The target is a DsrE family protein.

Target sequence: MIMRVSVMVLGAPAESSASRLALAVLEAAWAAGAELDTVFLYHKGTYAALNRARQNDEWRRWSQLASAAGLRCVVCRTAWLSQMGAAATEIVPPFRLGGLADWLGACERSDRVLRFGSLS

Starting nanobody (numbered sequentially): QVQLVESGGGLVQAGASLRLSCAASGSISSSNIYRMGWYRQAPGKQRELVAAITKDGDRINYADSVKGRFTISRDRAKNMVYLQMNSLKPEDTAVYYCNFWYLAGGRLDYSWGQGTQVTVSS

This is the structural model for those sequences.
């Protein structure tokens, strides 16, 4: 049986440990032989996709999971627009905009679904 | 950081076989290497997983397009991973990369090789 994992991240990198913990879990799961499906960035978790976050070590780690493990890095469109408004920059790889349908698909394909962080 | 070197690429005709090798250099114990894989990137396309194998060989993954034709294996004593590619097709033309995930200094890390070209002519 193949273990397939998806995660949702709700906390901003600068304000919580949510993205750091999600990265650590996904990296360990991949190394241990799991398949990775989706990270879904929701609420303040969308801050991981900001232009200024590209200099962050965590951005590099998301990129490596995308290329090595095929991780889909989905930023919730509604949350992104709500958080960024008219000042929103274009989303660039490894991240892409998506919605609830992407998350529901991830849950349907995954054997484990984990959530990091909480709504604030 | 562990250095990886791929070899075994080349130009072959459709239907032929090639064997790729990837050697890890540097001060790394084989017991600290947890997952190894082969990836490929054709011009204008994103890099894609071809095959991956775990430390003990208990989990092996293949892309659907290569199942039954390609076999990944590892030589634990030599810190080597191999990709046997049989029944090659023009669609297999790409630069092939290896990737290792390993524990160094108590931290999980990874390395990519620089790639080896495989070209399959019709």
């Amino acid at each position: 049986m193949i273990m397939r994992v998806s995660v949702m991240v709700l906390g901003a990198p600068a304000e919580s440990s949510a993205s750091r913990l999600a990265l650590a879990v996904l990296e360990a799961a991949w190394a241990a032989g799991a398949e990775l499906d989706t990270v879904f960035l929701y609420h303040k978790g969308t801050y991981a996709a900001l232009n200024r976050a590209r200099q962050n070590d965590e951005w590099r780690r998301w990129s490596q999971l995308a290329s090595a493990a095929g991780l889909r890095c989905v930023v919730c469109r509604t949350a992104w627009l709500s958080q960024m408004g008219a000042a929103a920059t274009e989303i660039v790889p490894p991240f892409r905009l998506g919605g609830l349908a992407d998350w529901l698909g991830a849950c349907e394909r995954s054997d484990r679904v984990l959530r990091f962080g909480s709504l604030s | 950081q562990v250095q990886l070197v791929e070899s075994g690429g080349g130009l072959v005709q459709a239907g032929a076989s090639l064997r790729l090798s990837c050697a890890a250099s540097g001060s790394i114990s084989s017991s600290n290497i947890y997952r190894m894989g082969w990836y490929r990137q054709a011009p204008g396309k994103q890099r894609e997983l071809v095959a991956a194998i775990t430390k003990d060989g208990d989990r092996i993954n293949y892309a659907d397009s290569v199942k039954g034709r390609f076999t990944i294996s590892r030589d634990r004593a030599k810190n080597m991973v191999y990709l046997q590619m049989n029944s090659l097709k023009p669609e297999d033309t790409a630069v092939y990369y290896c990737n290792f995930w390993y524990l160094a200094g108590g931290r999980l890390d990874y390395s990519w090789g620089q790639g080896t070209q495989v070209t399959v002519s019709s």

Every structure here, and every gain, loss or lack of effect, was computed rather than measured.

## Mutant 1

Together, the binder mutations R35L, R59K, W101L and Y110F were predicted to diminish binding sharply. No reliable pose emerged. In the starting template, R35 had hydrogen-bonded to the backbone of target W30 and A34, while W101 lay against target E27, W30, L65 and A68. Leucine offers neither those hydrogen bonds nor a broad ring, though no single mutation could be blamed.

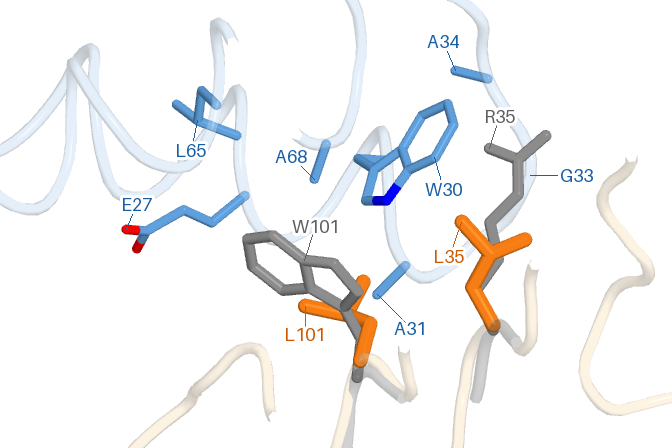
R35L and W101L on the earlier pose, with old side chains gray, new ones orange and target residues, including W30 and L65, blue. In every panel, a dashed line is a polar contact in that particular model; some don't hold up in repeat predictions, and the text doesn't count them.

## Mutant 2

Y34L, in CDR1, was predicted to boost binding. Both side chains rested on target A31, whose methyl group may suit a compact aliphatic partner. However, binder W101 lost contact with target L65 and A68, so the contacts did not readily explain the gain. This mutant became the template.

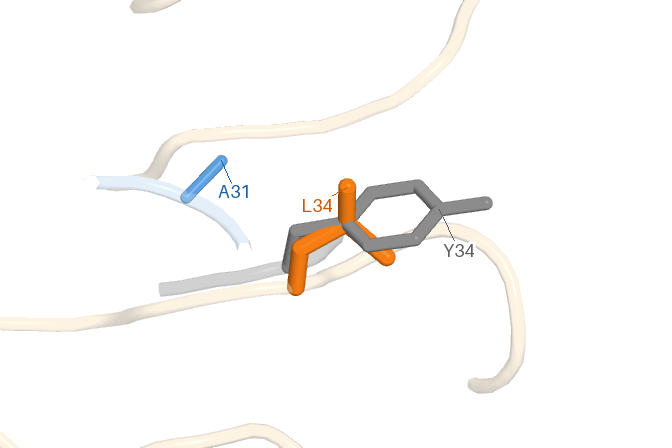
Y34L beside target A31.

## Mutant 3

With R35S, T54N, R59I and W101V, the nanobody was far less likely to bind, by the model. It could not be placed with confidence. Binder R35 and W101 had both covered target W30 and A31, and shortening them together plausibly left that helix end poorly held.

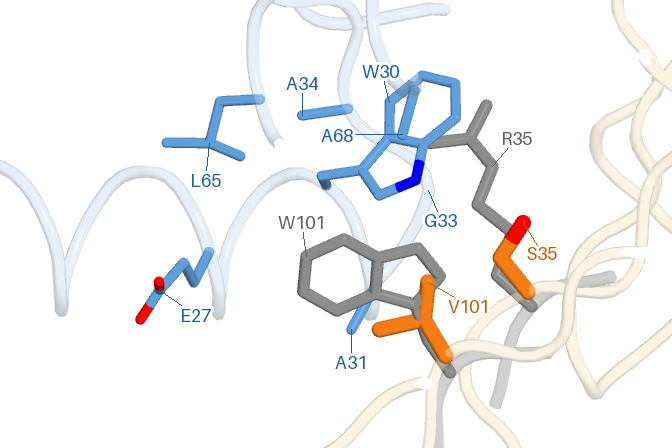
R35S and W101V on the earlier pose, near target W30 and A31.

## Mutant 4

Y110A, in CDR3, was expected to hurt. The ring's packing against target Q64 gave way to a backbone hydrogen bond, and binder D109 gained a salt bridge with target R60. The new contacts apparently did not repay the loss of the ring.

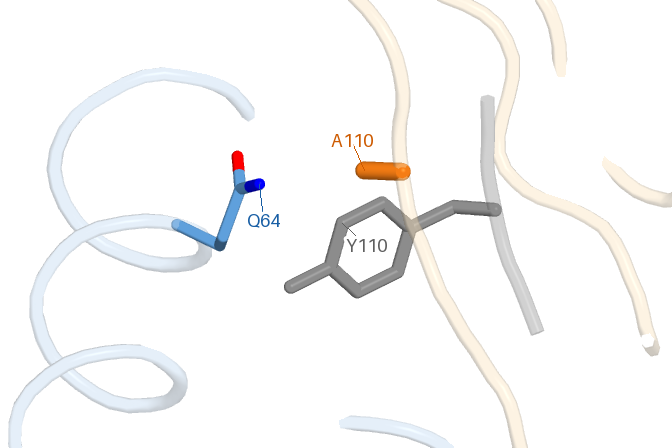
Y110A beside target Q64.

## Mutant 5

The combination of L34V, R59Y, L108I and Y110R was predicted to be very harmful. The template's side chains had touched target A31, I2 and Q64, among others, but without a dependable pose their replacements could not be assessed.

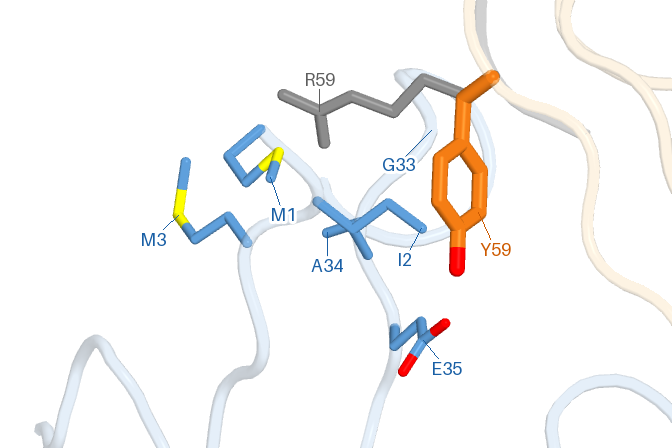
R59Y on the earlier pose, near target M1, I2 and G33.

## Mutant 6

Y110R alone was predicted to be strongly deleterious. Tyrosine had leaned on target Q64, whereas arginine yielded no convincing complex. Target R60 and R61 lie nearby on the same helix, making charge repulsion a reasonable suspect. This mutation could have sufficed to sink mutant 5.

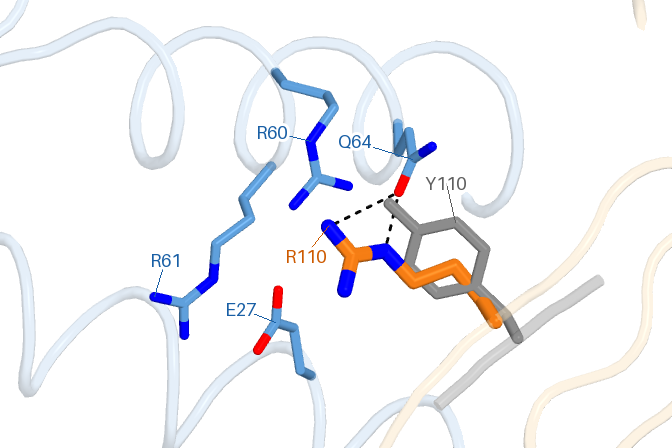
Y110R among target E27, R60, R61 and Q64.

## Mutant 7

L34R, R35H, R59F and L108F were together expected to hurt badly. The binding mode became uncertain. Both replaced arginines had donated hydrogen bonds to the target backbone, which histidine may be too short to reproduce and a phenylalanine side chain cannot make.

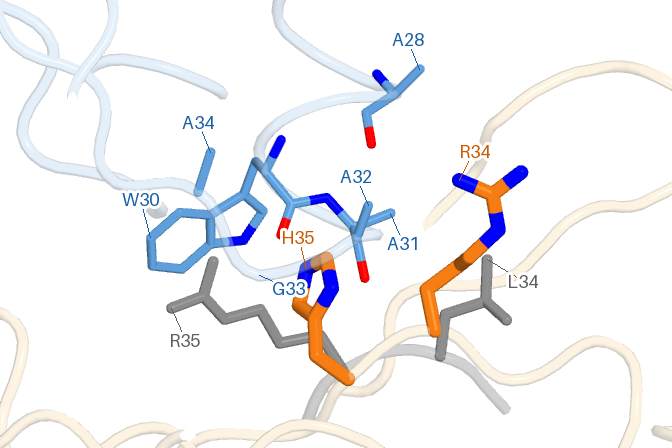
R35H and L34R on the earlier pose, near target W30, A31 and G33.

## Mutant 8

Y110H made binding less likely, by the model. Histidine still lay against target Q64, so the contacts gave no clear reason, although its smaller, more polar ring may have packed less well.

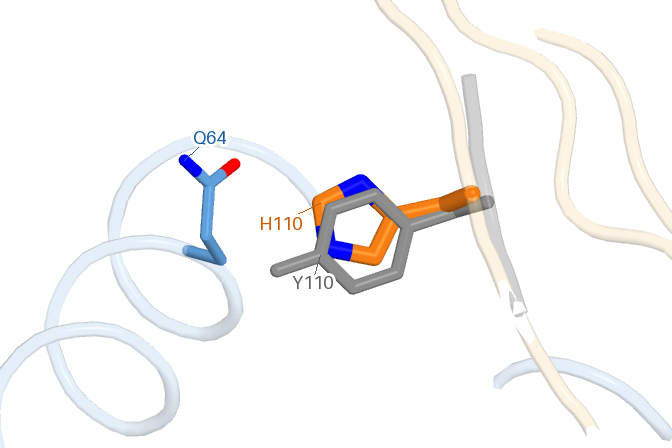
Y110H beside target Q64.

## Mutant 9

At the base of CDR3, N99G was predicted to be harmful. Asparagine had only grazed target A68, and glycine made no lasting contact. Several contacts shifted elsewhere, with binder R35 and L108 both losing target A31, so glycine may have loosened the loop's footing.

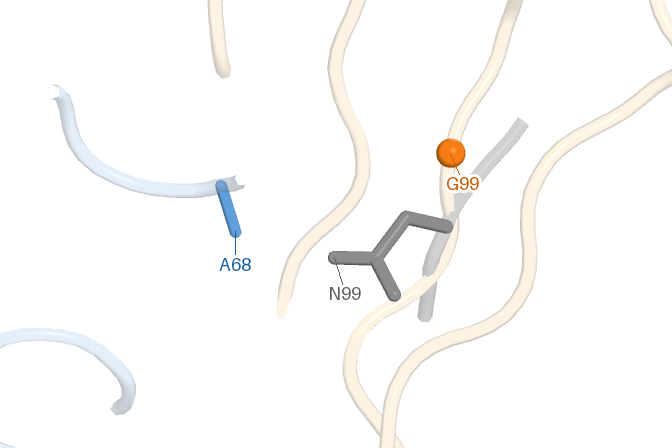
N99G near target A68.

## Mutant 10

T54D, in CDR2, was predicted to diminish binding. Both residues merely brushed target A32 and G33. The unchanged contacts left the result unexplained, though a carboxylate might sit poorly near the carbonyls at a helix's C-terminal end.

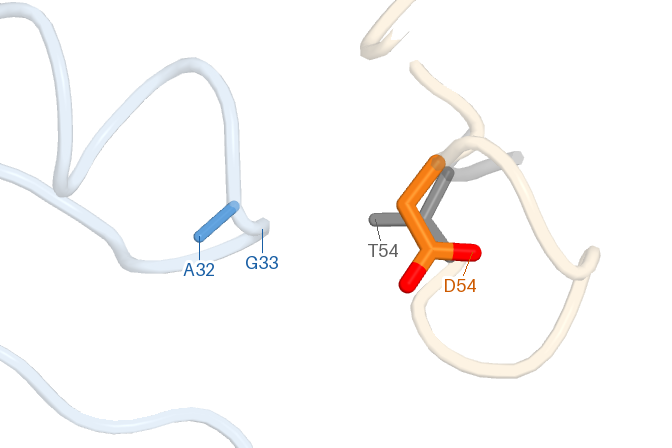
T54D near target A32 and G33.

## Mutant 11

The CDR2 mutation R59N was predicted to be neutral. Asparagine stayed against target I2 and hydrogen-bonded to the backbone of target G33 instead of M1. Arginine's length and charge seemed dispensable, but the template kept it.

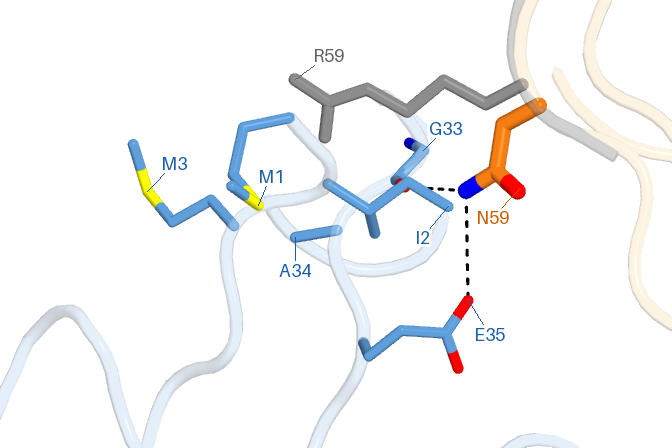
R59N near target M1, I2 and G33.

## Mutant 12

Combining L34P, R59I, L108Y and Y110E was predicted to diminish binding greatly. Binder P34 and Y108 kept their predecessors' partners and E110 added a hydrogen bond to target S67, but I59 held no stable contact. Binder W112 also lost its hydrogen bond to target Q64. Such losses may have outweighed the gains, with no single mutation clearly responsible.

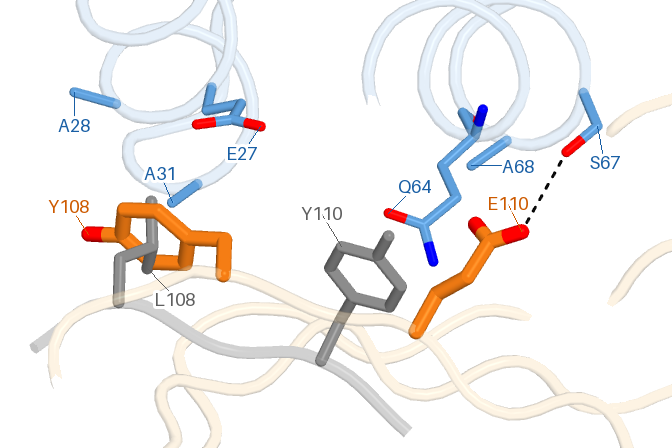
L108Y and Y110E near target E27, A31, Q64 and S67.

## Mutant 13

A52L, T54Q, W101F and Y110L were jointly predicted to be highly deleterious. Binder F101 and L110 retained the old partners, but L52 scarcely reached target W30, where alanine had packed. Binder R35 lost its hydrogen bond to target A34, suggesting that extra bulk in CDR2 may have disturbed the fit.

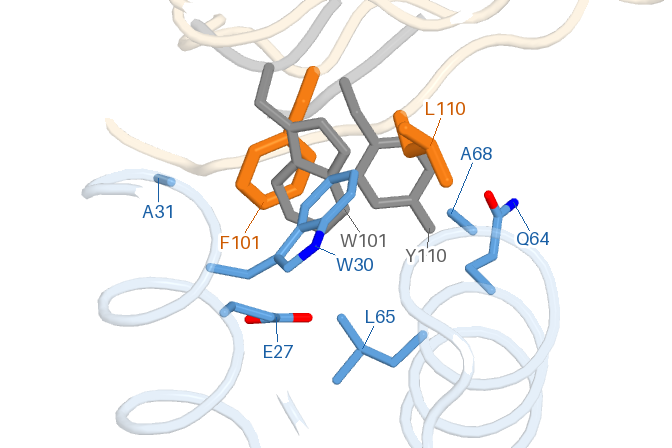
W101F and Y110L near target E27, W30, A31 and Q64.

## Mutant 14

A mutant carrying L34W, R35V, N61Y and L108M was much less likely to bind, by the model. Like every mutant lacking binder R35, it had no trustworthy pose. That pattern pointed to the arginine's grip on the backbone around target W30, although R35 was never mutated alone.

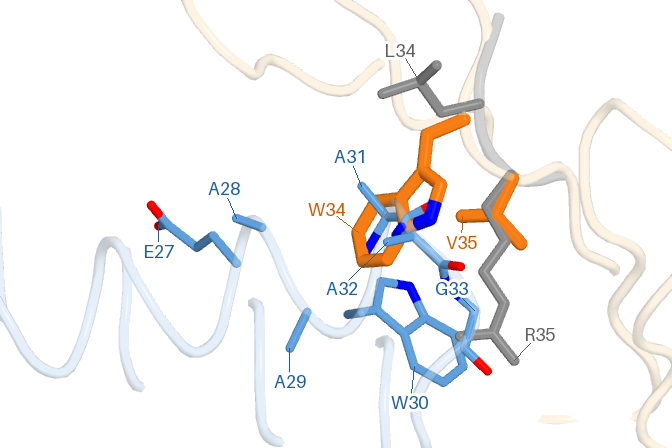
R35V and L34W on the earlier pose, near target W30 and A31.

## Mutant 15

R59H was predicted to be harmless, with no real gain. Histidine kept target I2 but gave up target G33 and the hydrogen bond to M1, again suggesting that this bond mattered little. The template remained mutant 2.

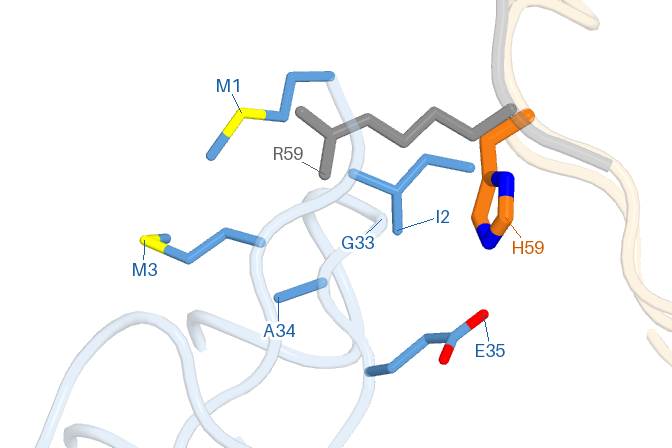
R59H near target M1, I2 and G33.

## Mutant 16

Together, L34R, R59I, N61S and Y110A were predicted to be beneficial. Binder R34 still touched target A31, and I59 packed against target I2 and G33, a natural setting for a hydrophobic side chain. N61S removed a hydrogen bond to target E35, while A110 made a backbone hydrogen bond to target Q64. Binder W101 traded target E27 for L65 and A68, and binder W112 gained target S67.

Closer packing along that helix may have helped, but no one mutation could take the credit. Y110A had been predicted to hurt alone, so its cost was either outweighed or dependent on context. All four mutations entered the template.

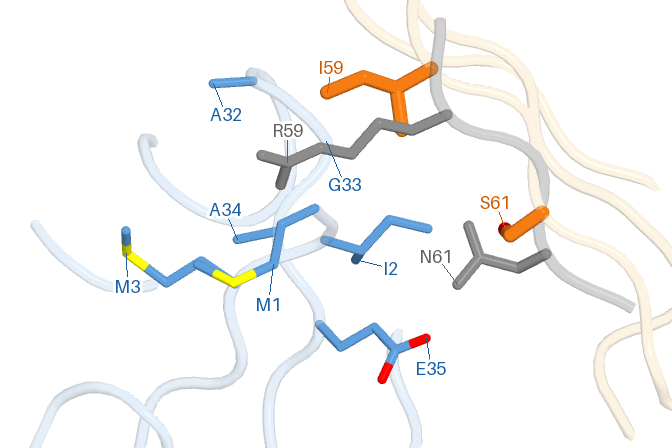
R59I and N61S near target I2, G33 and E35.

## Mutant 17

K55G, in CDR2, was expected to make little difference. Neither lysine nor glycine engaged the target consistently, and the template kept K55.

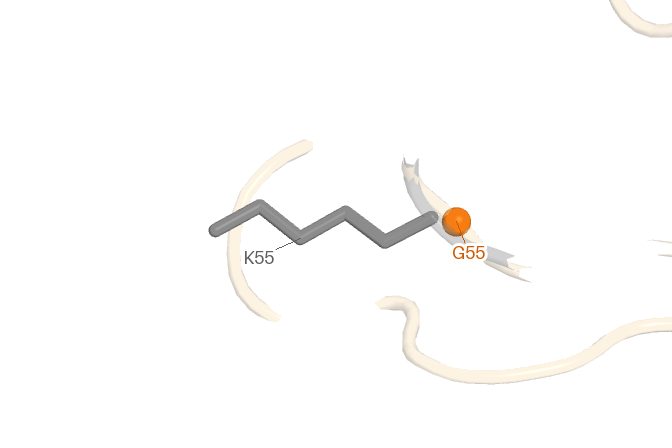
K55G, with no target residue close enough to draw.

## Mutant 18

T54G was predicted to be helpful. Threonine had skimmed target A31, A32 and G33, and glycine made no persistent contact. Binder I60 now reached target G33, and binder R107 met target R61. Meanwhile, binder R34 left target A31, and binder R35 lost target G33 and its hydrogen bond to A34. Removing the side chain perhaps let CDR2 settle around the helix end in a way that threonine or aspartate could not. The mutation was kept.

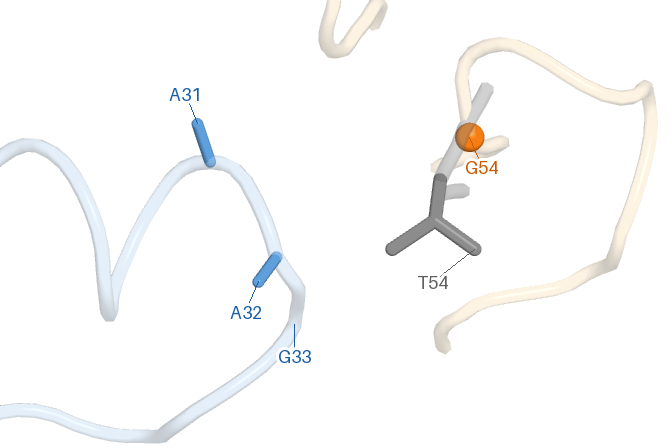
T54G near target A31, A32 and G33.

## What the predictions favor

The best design was mutant 18, carrying Y34R, T54G, R59I, N61S and Y110A relative to the start. By the model, it was far more likely to bind than the starting nanobody, and its interface was predicted with confidence.

Final sequence: QVQLVESGGGLVQAGASLRLSCAASGSISSSNIRRMGWYRQAPGKQRELVAAIGKDGDIISYADSVKGRFTISRDRAKNMVYLQMNSLKPEDTAVYYCNFWYLAGGRLDASWGQGTQVTVSS

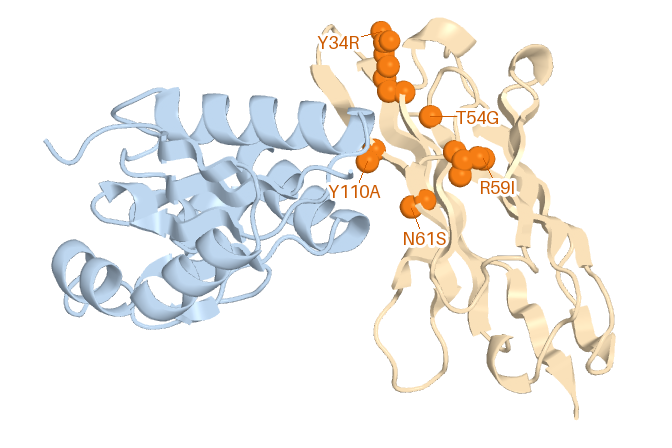
The final complex, with the target pale blue, the binder pale orange and side chains that differ from the start as orange spheres.

The predictions favor a binder that spans the target's two helical stretches, around W30 and from Q64 to A68. Binder W101 bridged them with its large ring, R35 hydrogen-bonded to the backbone of target W30, and the aliphatic L108 covered target E27 and A31. The framework aromatics Y39 and W112 added packing and hydrogen bonds at target A68 and Q64. Binder R107 and D109 formed salt bridges with target D57 and R60, respectively, although R107 also sat near the like charges of target R60 and R61. These last four binder positions were never mutated, so their importance rests on contacts alone.

At the binder's edges, the predictions favor glycine at 54 and leucine over tyrosine at 34, and they tolerate several side chains at 59. Binder R34 and A110 were favored only as a set with I59 and S61. The predictions argue against arginine or histidine at 110, aspartate at 54 and glycine at 99. They also argue against replacing binder R35 or W101, though that evidence came only from combined mutations.